Biochemist: The target is the fatty acid metabolism regulator protein from Escherichia coli.

Its sequence is: VIKAQSPAGFAEEYIIESIWNNRFPPGTILPAERELSELIGVTRTTLREVLQRLARDGWLTIQHGKPTKVNNFWETSGLNILETLARLDHESVPQLIDNLLSVRTNISTIFIRTAFRQHPDKAQEVLATANEVADHADAFAELDYNIFRGLAFASGNPIYGLILNGMKGLYTRIGRHYFANPEARSLALGFYHKLSALCSEGAHDQVYETVRRYGHESGEIWHRMQKNLPGDLAIQGR

The starting minibinder is: SPELTPRQWKIAFARRFFDRLLRRGIGEPNPEVTEEELQAAFDSLMALYKSLLDAAGYTDDAPQ

Backbone model:
Amino acid sequence: VIKAQSPAGFAEEYIIESIWNNRFPPGTILPAERELSELIGVTRTTLREVLQRLARDGWLTIQHGKPTKVNNFWETSGLNILETLARLDHESVPQLIDNLLSVRTNISTIFIRTAFRQHPDKAQEVLATANEVADHADAFAELDYNIFRGLAFASGNPIYGLILNGMKGLYTRIGRHYFANPEARSLALGFYHKLSALCSEGAHDQVYETVRRYGHESGEIWHRMQKNLPGDLAIQGR
Amino acid sequence: SPELTPRQWKIAFARRFFDRLLRRGIGEPNPEVTEEELQAAFDSLMALYKSLLDAAGYTDDAPQ
């Protein structure tokens, strides 16, 4: 559905989309105002207002007398700090694992439904990789991460995939312990198969509850394992 | 505006990025997603991000 936009709204969306799809790559120089206003089809006054808003929001750096620079939003937002997850001592950040799992659950209820809506064939392709998984912990940890990451990218909004990229180290390390439990592997397979069925049926309204239930049930298994493995996580960092 | 610490600036920028990207994104919005769900996702991302800033030594007092 196409909605009417103001010229400023249109220009803003065009520039942000161009940064995301690399027409205006992060770290490079934005075209000059005159050229850009002609390209977009708005007045220079409108464009200037939009550029100031985008700079305030961290997308651009505007300097008097210099070309406008496209920021590396990953660095400017501080999102690159997610990459340190693999190196952090989880004992020194007691909420870290809980926070990471909460993020996974809360964003995946969104991106999985969006993937099924926007790109169902890609989503099914991702889910089908579960059909050949070897029945051991390392294979399931890798599969589970790749399924969530693949569904994130299938949503069409790359921010979800970038977040999952940042989580990879810690999430897969947790997964290698979690999937040592065969109950965990069985639960995960049932979850992937259920998602595939929901995608095929177009039953997108059931995805929220399915993901939340999986988060709850997998969390219960993890919680039980933590009570039985108090020292094992301290050894894993070697 | 200029009284913010480096940690406070990072939080402010991340808040704007997460808010925009979760609520507007690129492409067609998904009408099935509720405001409550978007807020829960935003809150969880901010909690994780703040925990990582603390762990990386971005405090309001002094660099580590």

Structural biologist: All structures and binding outcomes here are computed predictions, not measurements.

Biochemist: Does the first change to the binder, I26V, tend to improve or spoil binding?

Structural biologist: I26, in helix 1, rests against the target's E17 and W20. Valine slightly improves predicted binding and joins the baseline, the best design so far. It only grazes the target's N157, so the contacts don't explain the gain.

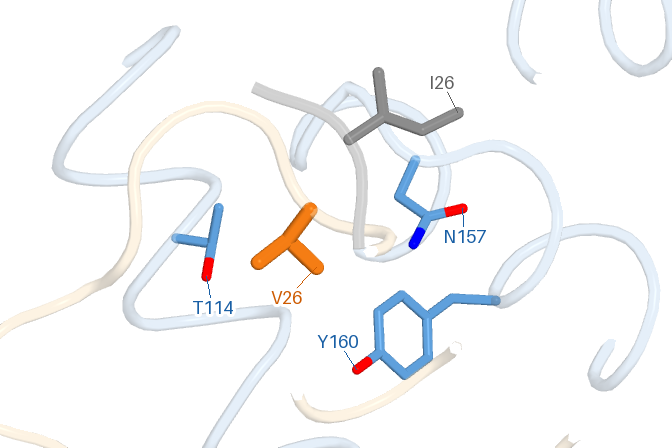
I26V near target T114, N157 and Y160, with the old side chain gray, the new one orange and target residues blue. Here and below, any dashes link polar atoms that lie close in one sampled model; the text goes by what most predictions agree on, which may be fewer bonds.

Biochemist: How does Q39R affect recognition of the target?

Structural biologist: Q39, in helix 2, has no lasting target contact. Predicted recognition suffers, so glutamine stays. Arginine finds no partner either, suggesting an indirect effect: binder Y49 loses its hydrogen bond to the target's S77 backbone.

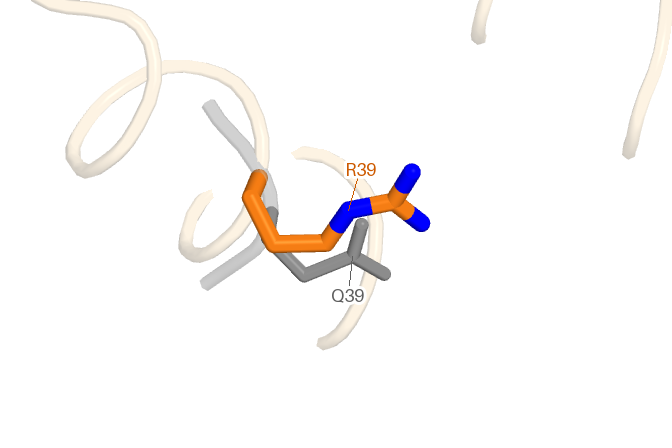
Q39R, with no target residue close enough to draw.

Biochemist: Does A55N push affinity up or down?

Structural biologist: A55, late in helix 2, brushes the target's L85 and L88. Predicted affinity goes down, and alanine stays. Asparagine makes glancing contact with target E91, V93 and L96; a polar amide may suit the leucine patch less well than a methyl group.

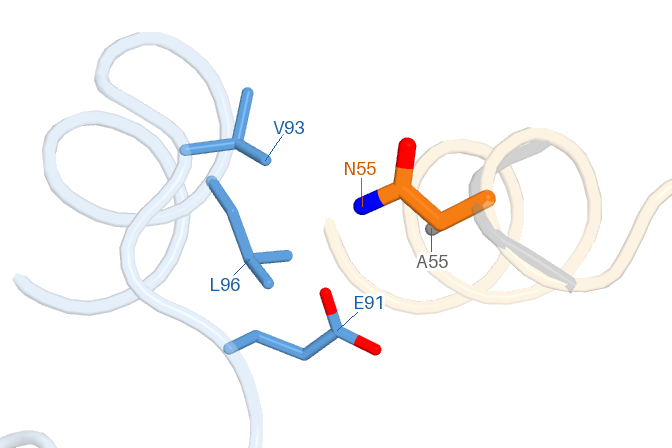
A55N near target E91, V93 and L96.

Biochemist: Do W9R and P29K together help or harm binding?

Structural biologist: Both sit in helix 1 without steady target contacts. Predicted binding improves, and both changes carry forward. R9 remains free and K29 skims target N157, but the binder shifts, moving its F18 from target L79 onto F73 and W74. Removing proline may free the helix end to allow this aromatic packing, though this step cannot separate the changes.

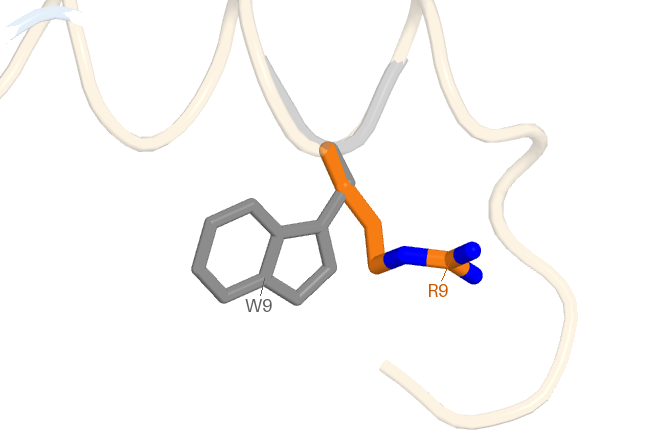
W9R, with no target residue within drawing range.

Biochemist: What do K10Y, F13Y and L48N do to recognition?

Structural biologist: In helix 1, K10 hydrogen-bonds to the target's G78 backbone and F13 lies against its T76 and S77. L48, in helix 2, nestles among target L96, N99, L100 and V103. Modelled recognition suffers greatly, and all three are dropped. The binder cannot be placed reliably. Putting an amide in a greasy site is a plausible cause, but either tyrosine could contribute.

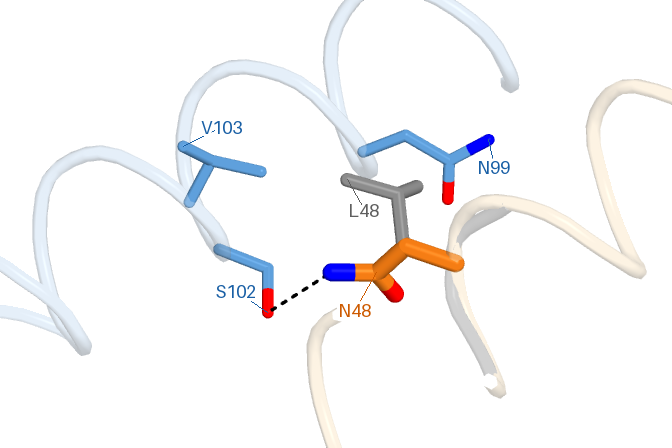
L48N near target N99, S102 and V103.

Biochemist: Which way do L21S, R24E and A55Y move affinity?

Structural biologist: In helix 1, L21 contacts target F73, I159 and I163, while R24 forms a salt bridge with target D57, near R56. A55 grazes target T84, R87, L88 and S92. Computed affinity falls sharply, so the baseline stands. In a shifted pose, S21 meets target N157 and I159, and Y55 meets target L88 and V93. E24 hydrogen-bonds to the target's W20 but approaches its E17. Lost hydrophobic burial, charge repulsion and added bulk could each matter.

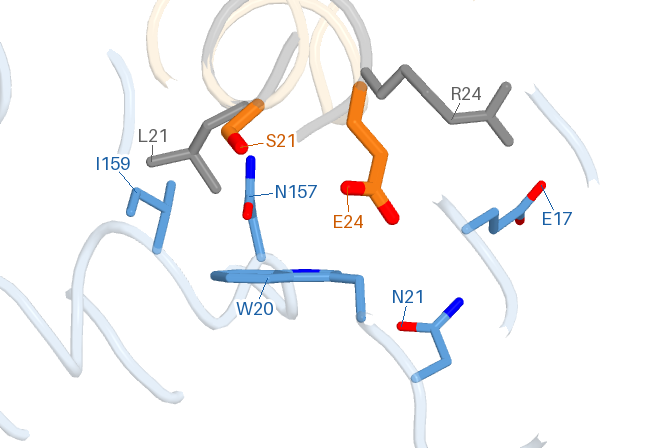
L21S and R24E near target E17, W20, N157 and I159.

Biochemist: Does S44T improve binding or spoil it?

Structural biologist: S44, midway along helix 2, sits against the target's S102 and V103 and hydrogen-bonds to its N106. Threonine badly spoils predicted binding and is rejected. No trustworthy pose emerges. Since the hydroxyl survives, I suspect there is no room for the extra methyl.

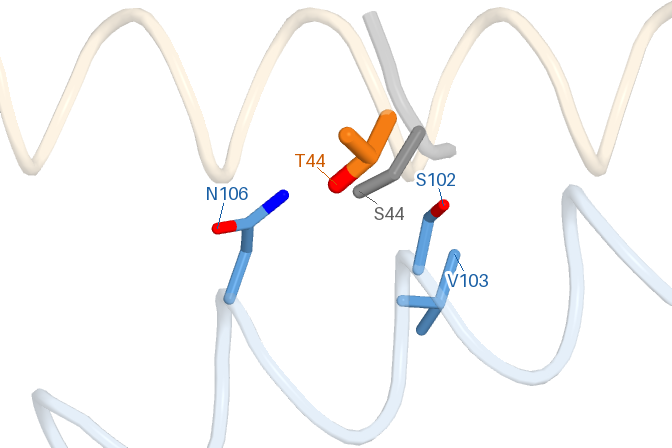
S44T beside target S102, V103 and N106.

Biochemist: How does recognition respond to A41Y with L52N?

Structural biologist: Both are in helix 2: A41 brushes target N106 and I107, and L52 fits against target L79, T84 and L96. Predicted recognition suffers heavily, and neither is kept. The binder's placement becomes uncertain. Tyrosine may crowd a close approach, asparagine may forfeit hydrophobic packing, or both.

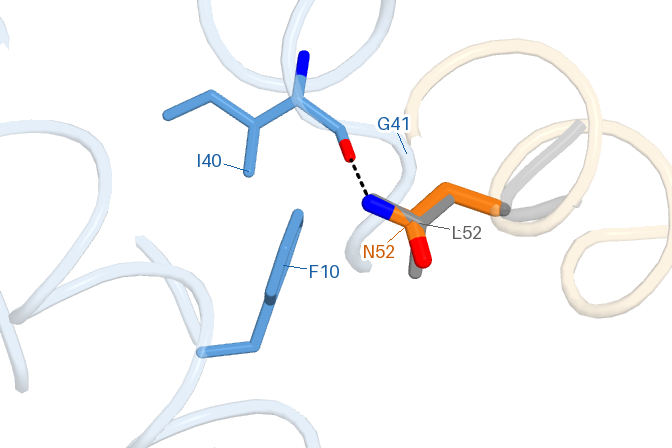
L52N with target F10, I40 and G41.

Biochemist: Do V26I and Y49V raise or lower affinity?

Structural biologist: V26 now touches target Y160. Y49, in helix 2, lies on target S77 and L79, hydrogen-bonding to the former's backbone. Predicted affinity seems to move in neither direction, so the baseline holds. I26 adds target I159, while V49 meets target W74 and L79. The new nonpolar contacts may offset the lost hydrogen bond.

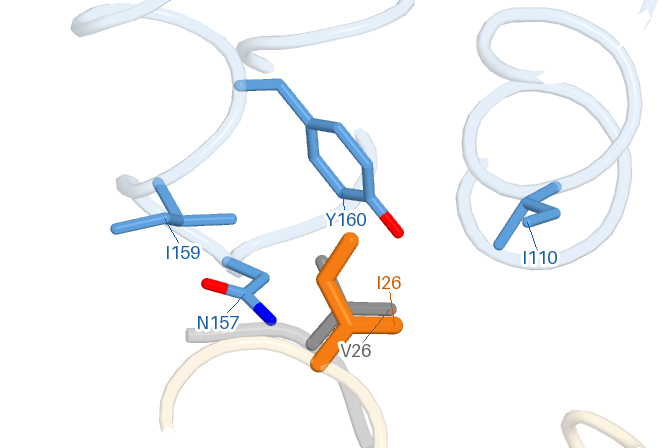
V26I among target I110, N157, I159 and Y160.

Biochemist: Is binding better or worse with A55W?

Structural biologist: A55 has only light contacts around target L88. Predicted binding is far worse, so alanine remains. Tryptophan presses against target L88, S92 and V93, but the binder shifts and its F18 leaves target F73 and W74. Accommodating the large ring apparently costs packing elsewhere.

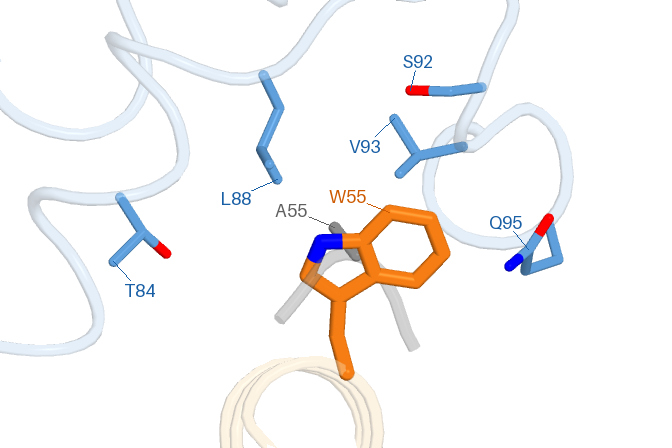
A55W near target T84, L88, S92, V93 and Q95.

Biochemist: What is the effect of V26I with A47G on recognition?

Structural biologist: V26 rests on target Y160; A47, in helix 2, touches target N99 and makes a backbone hydrogen bond to it. Modelled recognition looks essentially the same, and neither is adopted. Isoleucine keeps its partner, and glycine keeps the hydrogen bond while losing the packing, suggesting that this methyl contributes little.

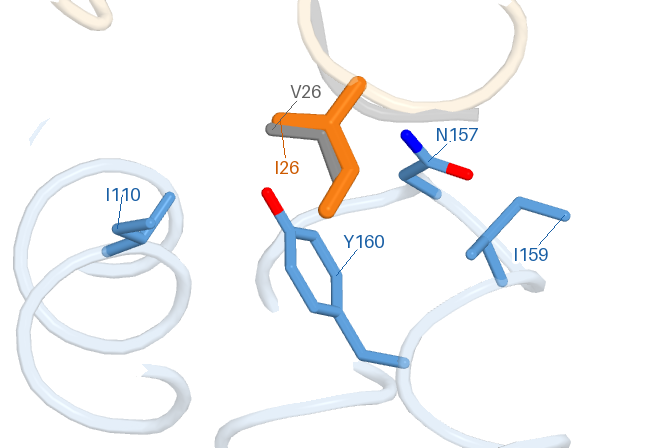
V26I beside target I110, N157, I159 and Y160.

Biochemist: Does A56S send affinity up or down?

Structural biologist: A56, near the end of helix 2, leans on target T84. Expected affinity goes down, so alanine is retained. Serine only skims target L88, and the pose shifts, taking binder F17 and F18 off target F73. A hydroxyl may be less comfortable here, and serine also favors helices less.

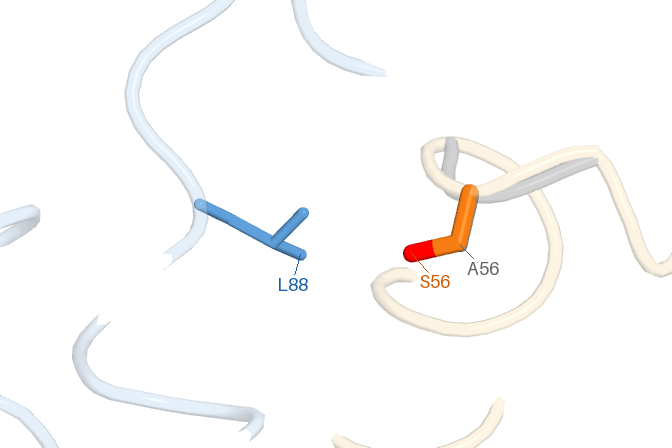
A56S near target L88.

Biochemist: Does K29P tend to improve or spoil binding?

Structural biologist: K29 makes just a faint contact with target N157. Restoring proline spoils predicted binding, so lysine stays. P29 makes a backbone hydrogen bond to target R117, but binder E32 loses its salt bridge there, and binder F18 loses its aromatic partners as the pose shifts. With binder R9 still present, this suggests P29K contributes to the earlier gain, perhaps through backbone geometry.

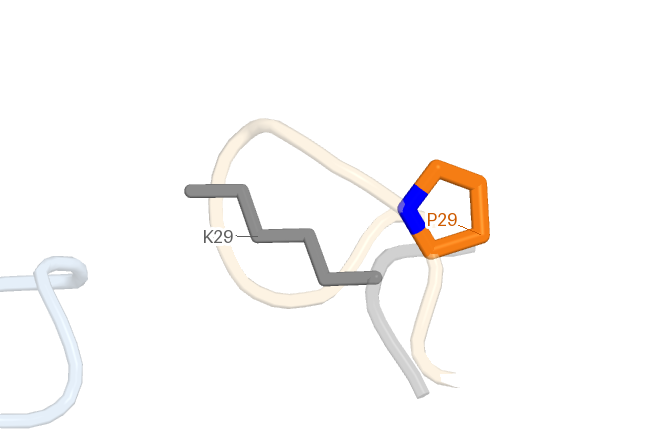
K29P, with no target residue near enough to show.

Biochemist: How do F17W, G25S and A40Q affect recognition?

Structural biologist: In helix 1, F17 contacts target F73 and T76, and G25's backbone hydrogen-bonds to target N157. A40, in helix 2, bonds likewise to target N106. Predicted recognition suffers, and the set is discarded. W17 reaches target W59, F73 and I159, S25 bonds to target W20 instead, and Q40 adds a hydrogen bond to target R212. However, binder S51 and L52 both leave target L96, which may outweigh those additions. No single change can be blamed.

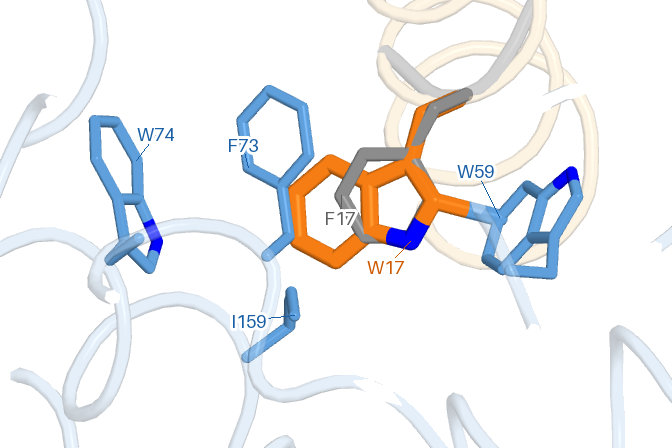
F17W among target W59, F73, W74 and I159.

Biochemist: Which way does S51F push affinity?

Structural biologist: S51, in helix 2, touches the target's L96 and hydrogen-bonds to its N99. Computed affinity goes down, and serine stays. Phenylalanine lies against target S92, Q95 and L96 in a shifted pose. The ring cannot replace the hydrogen bond, and its bulk probably displaces the binder.

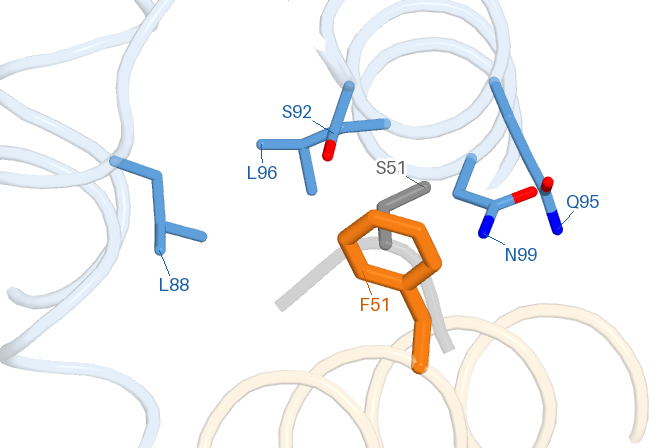
S51F near target S92, Q95, L96 and N99.

Biochemist: Does L52E help or hurt binding?

Structural biologist: L52 occupies the largely nonpolar patch of target L79, T84 and L96. Glutamate severely hurts predicted binding and is dropped. There is no dependable pose to inspect, but burying a charge between leucines should be costly. That also fits the step containing L52N.

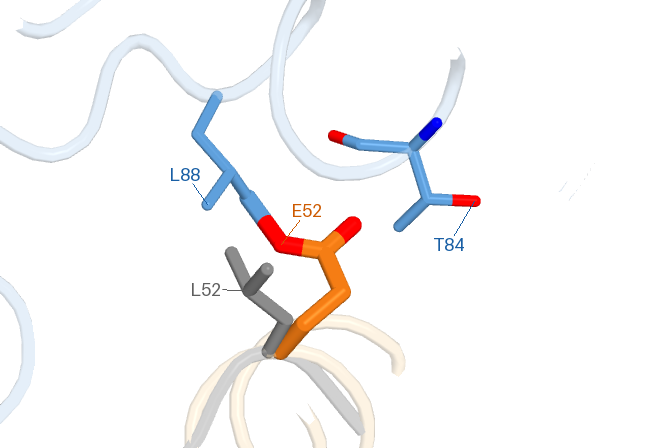
L52E near target T84 and L88.

Biochemist: What happens to recognition with F18T and R24S?

Structural biologist: F18, in helix 1, sits against target F73, W74 and S77, while R24 pairs with target D57. Modelled recognition suffers greatly, leaving the baseline unchanged. The binder shifts, T18 has no stable partner, and S24 merely brushes target I16 and W59. Losing the aromatic packing is a likely cause, although the changes aren't separated.

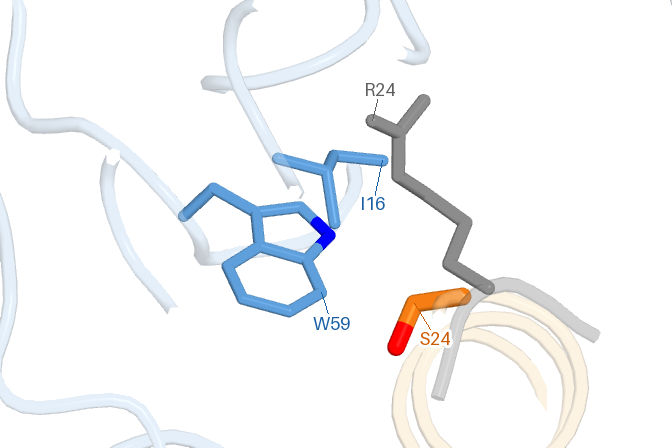
R24S near target I16 and W59.

Biochemist: Do S51N and A55N move affinity up or down?

Structural biologist: S51 contacts target L96 and N99, and A55 lies lightly beside target L88. Predicted affinity goes down, so neither carries forward. N51 keeps the hydrogen bond to the target's N99 but loses its L96, while N55 meets target D89. The accompanying shift breaks binder S44's bond to target N106, suggesting that the larger polar groups unseat helix 2.

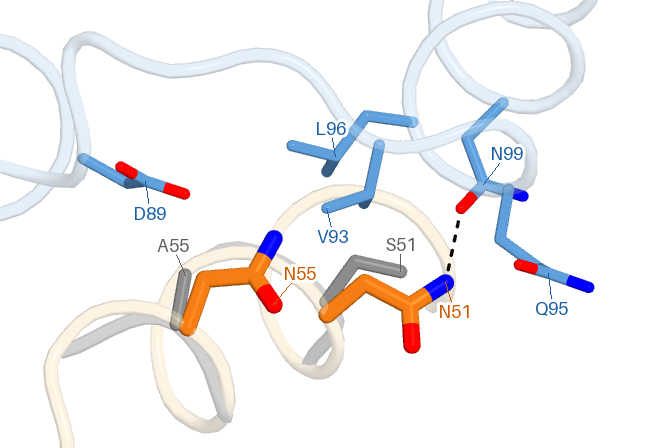
S51N and A55N near target D89, V93, L96 and N99.

Biochemist: Do R24E, N30D and A62D improve or spoil binding?

Structural biologist: R24 pairs with the target's D57 but lies near its positively charged R56. N30, in the loop between the helices, grazes target T114, N157 and Y160. A62, in the tail, has no steady contact. Predicted binding improves, and all three enter the baseline. D30 hydrogen-bonds to target T114 and forms a salt bridge with target R117, while E24 and D62 have no lasting partners. The new charge pair is the most direct explanation, though no variant isolates it.

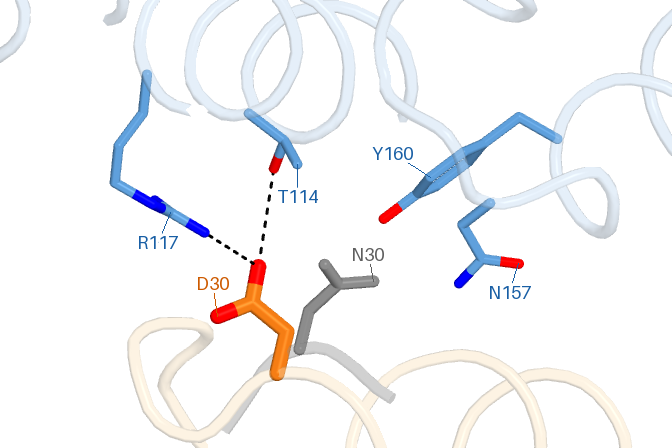
N30D near target T114, R117, N157 and Y160.

Biochemist: Which design is best overall?

Structural biologist: The one carrying W9R, R24E, I26V, P29K, N30D and A62D. It is predicted to bind far better than the start, with a confidently modelled interface.

Its sequence is: SPELTPRQRKIAFARRFFDRLLREGVGEKDPEVTEEELQAAFDSLMALYKSLLDAAGYTDDDPQ

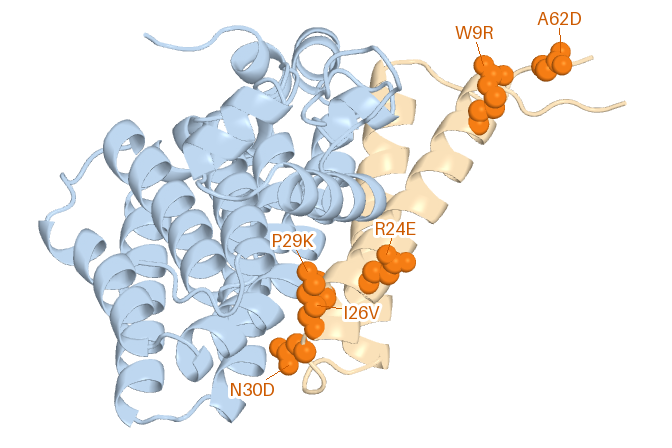
The final complex, with the target pale blue, the binder pale orange and side chains that differ from the start as orange spheres.

Biochemist: What does this target want from a binder?

Structural biologist: The predictions favor hydrophobic anchors on both helices. In helix 1, aromatic F17 and F18 meet target F73, L21 covers target I159 and I163, and valine or isoleucine at 26 meets target Y160. In helix 2, L48 lies against target L100, V103 and M167, and L52 against target W74, L79 and L96.

Beside these, they favor small residues: S44 and S51 hydrogen-bonding to target N106 and N99 respectively, and alanines at binder positions 55 and 56. Acidic side chains suit the target's basic patch, with binder D30 and E32 facing target R117, and binder E37 facing target R113.

They disfavor polar replacements for the leucine anchors, proline at binder position 29, and added bulk at 44, 51 or 55. Several changes that lower predicted affinity gain local contacts while pulling binder F18 off target F73, so a new contact is best judged by what happens across the whole interface.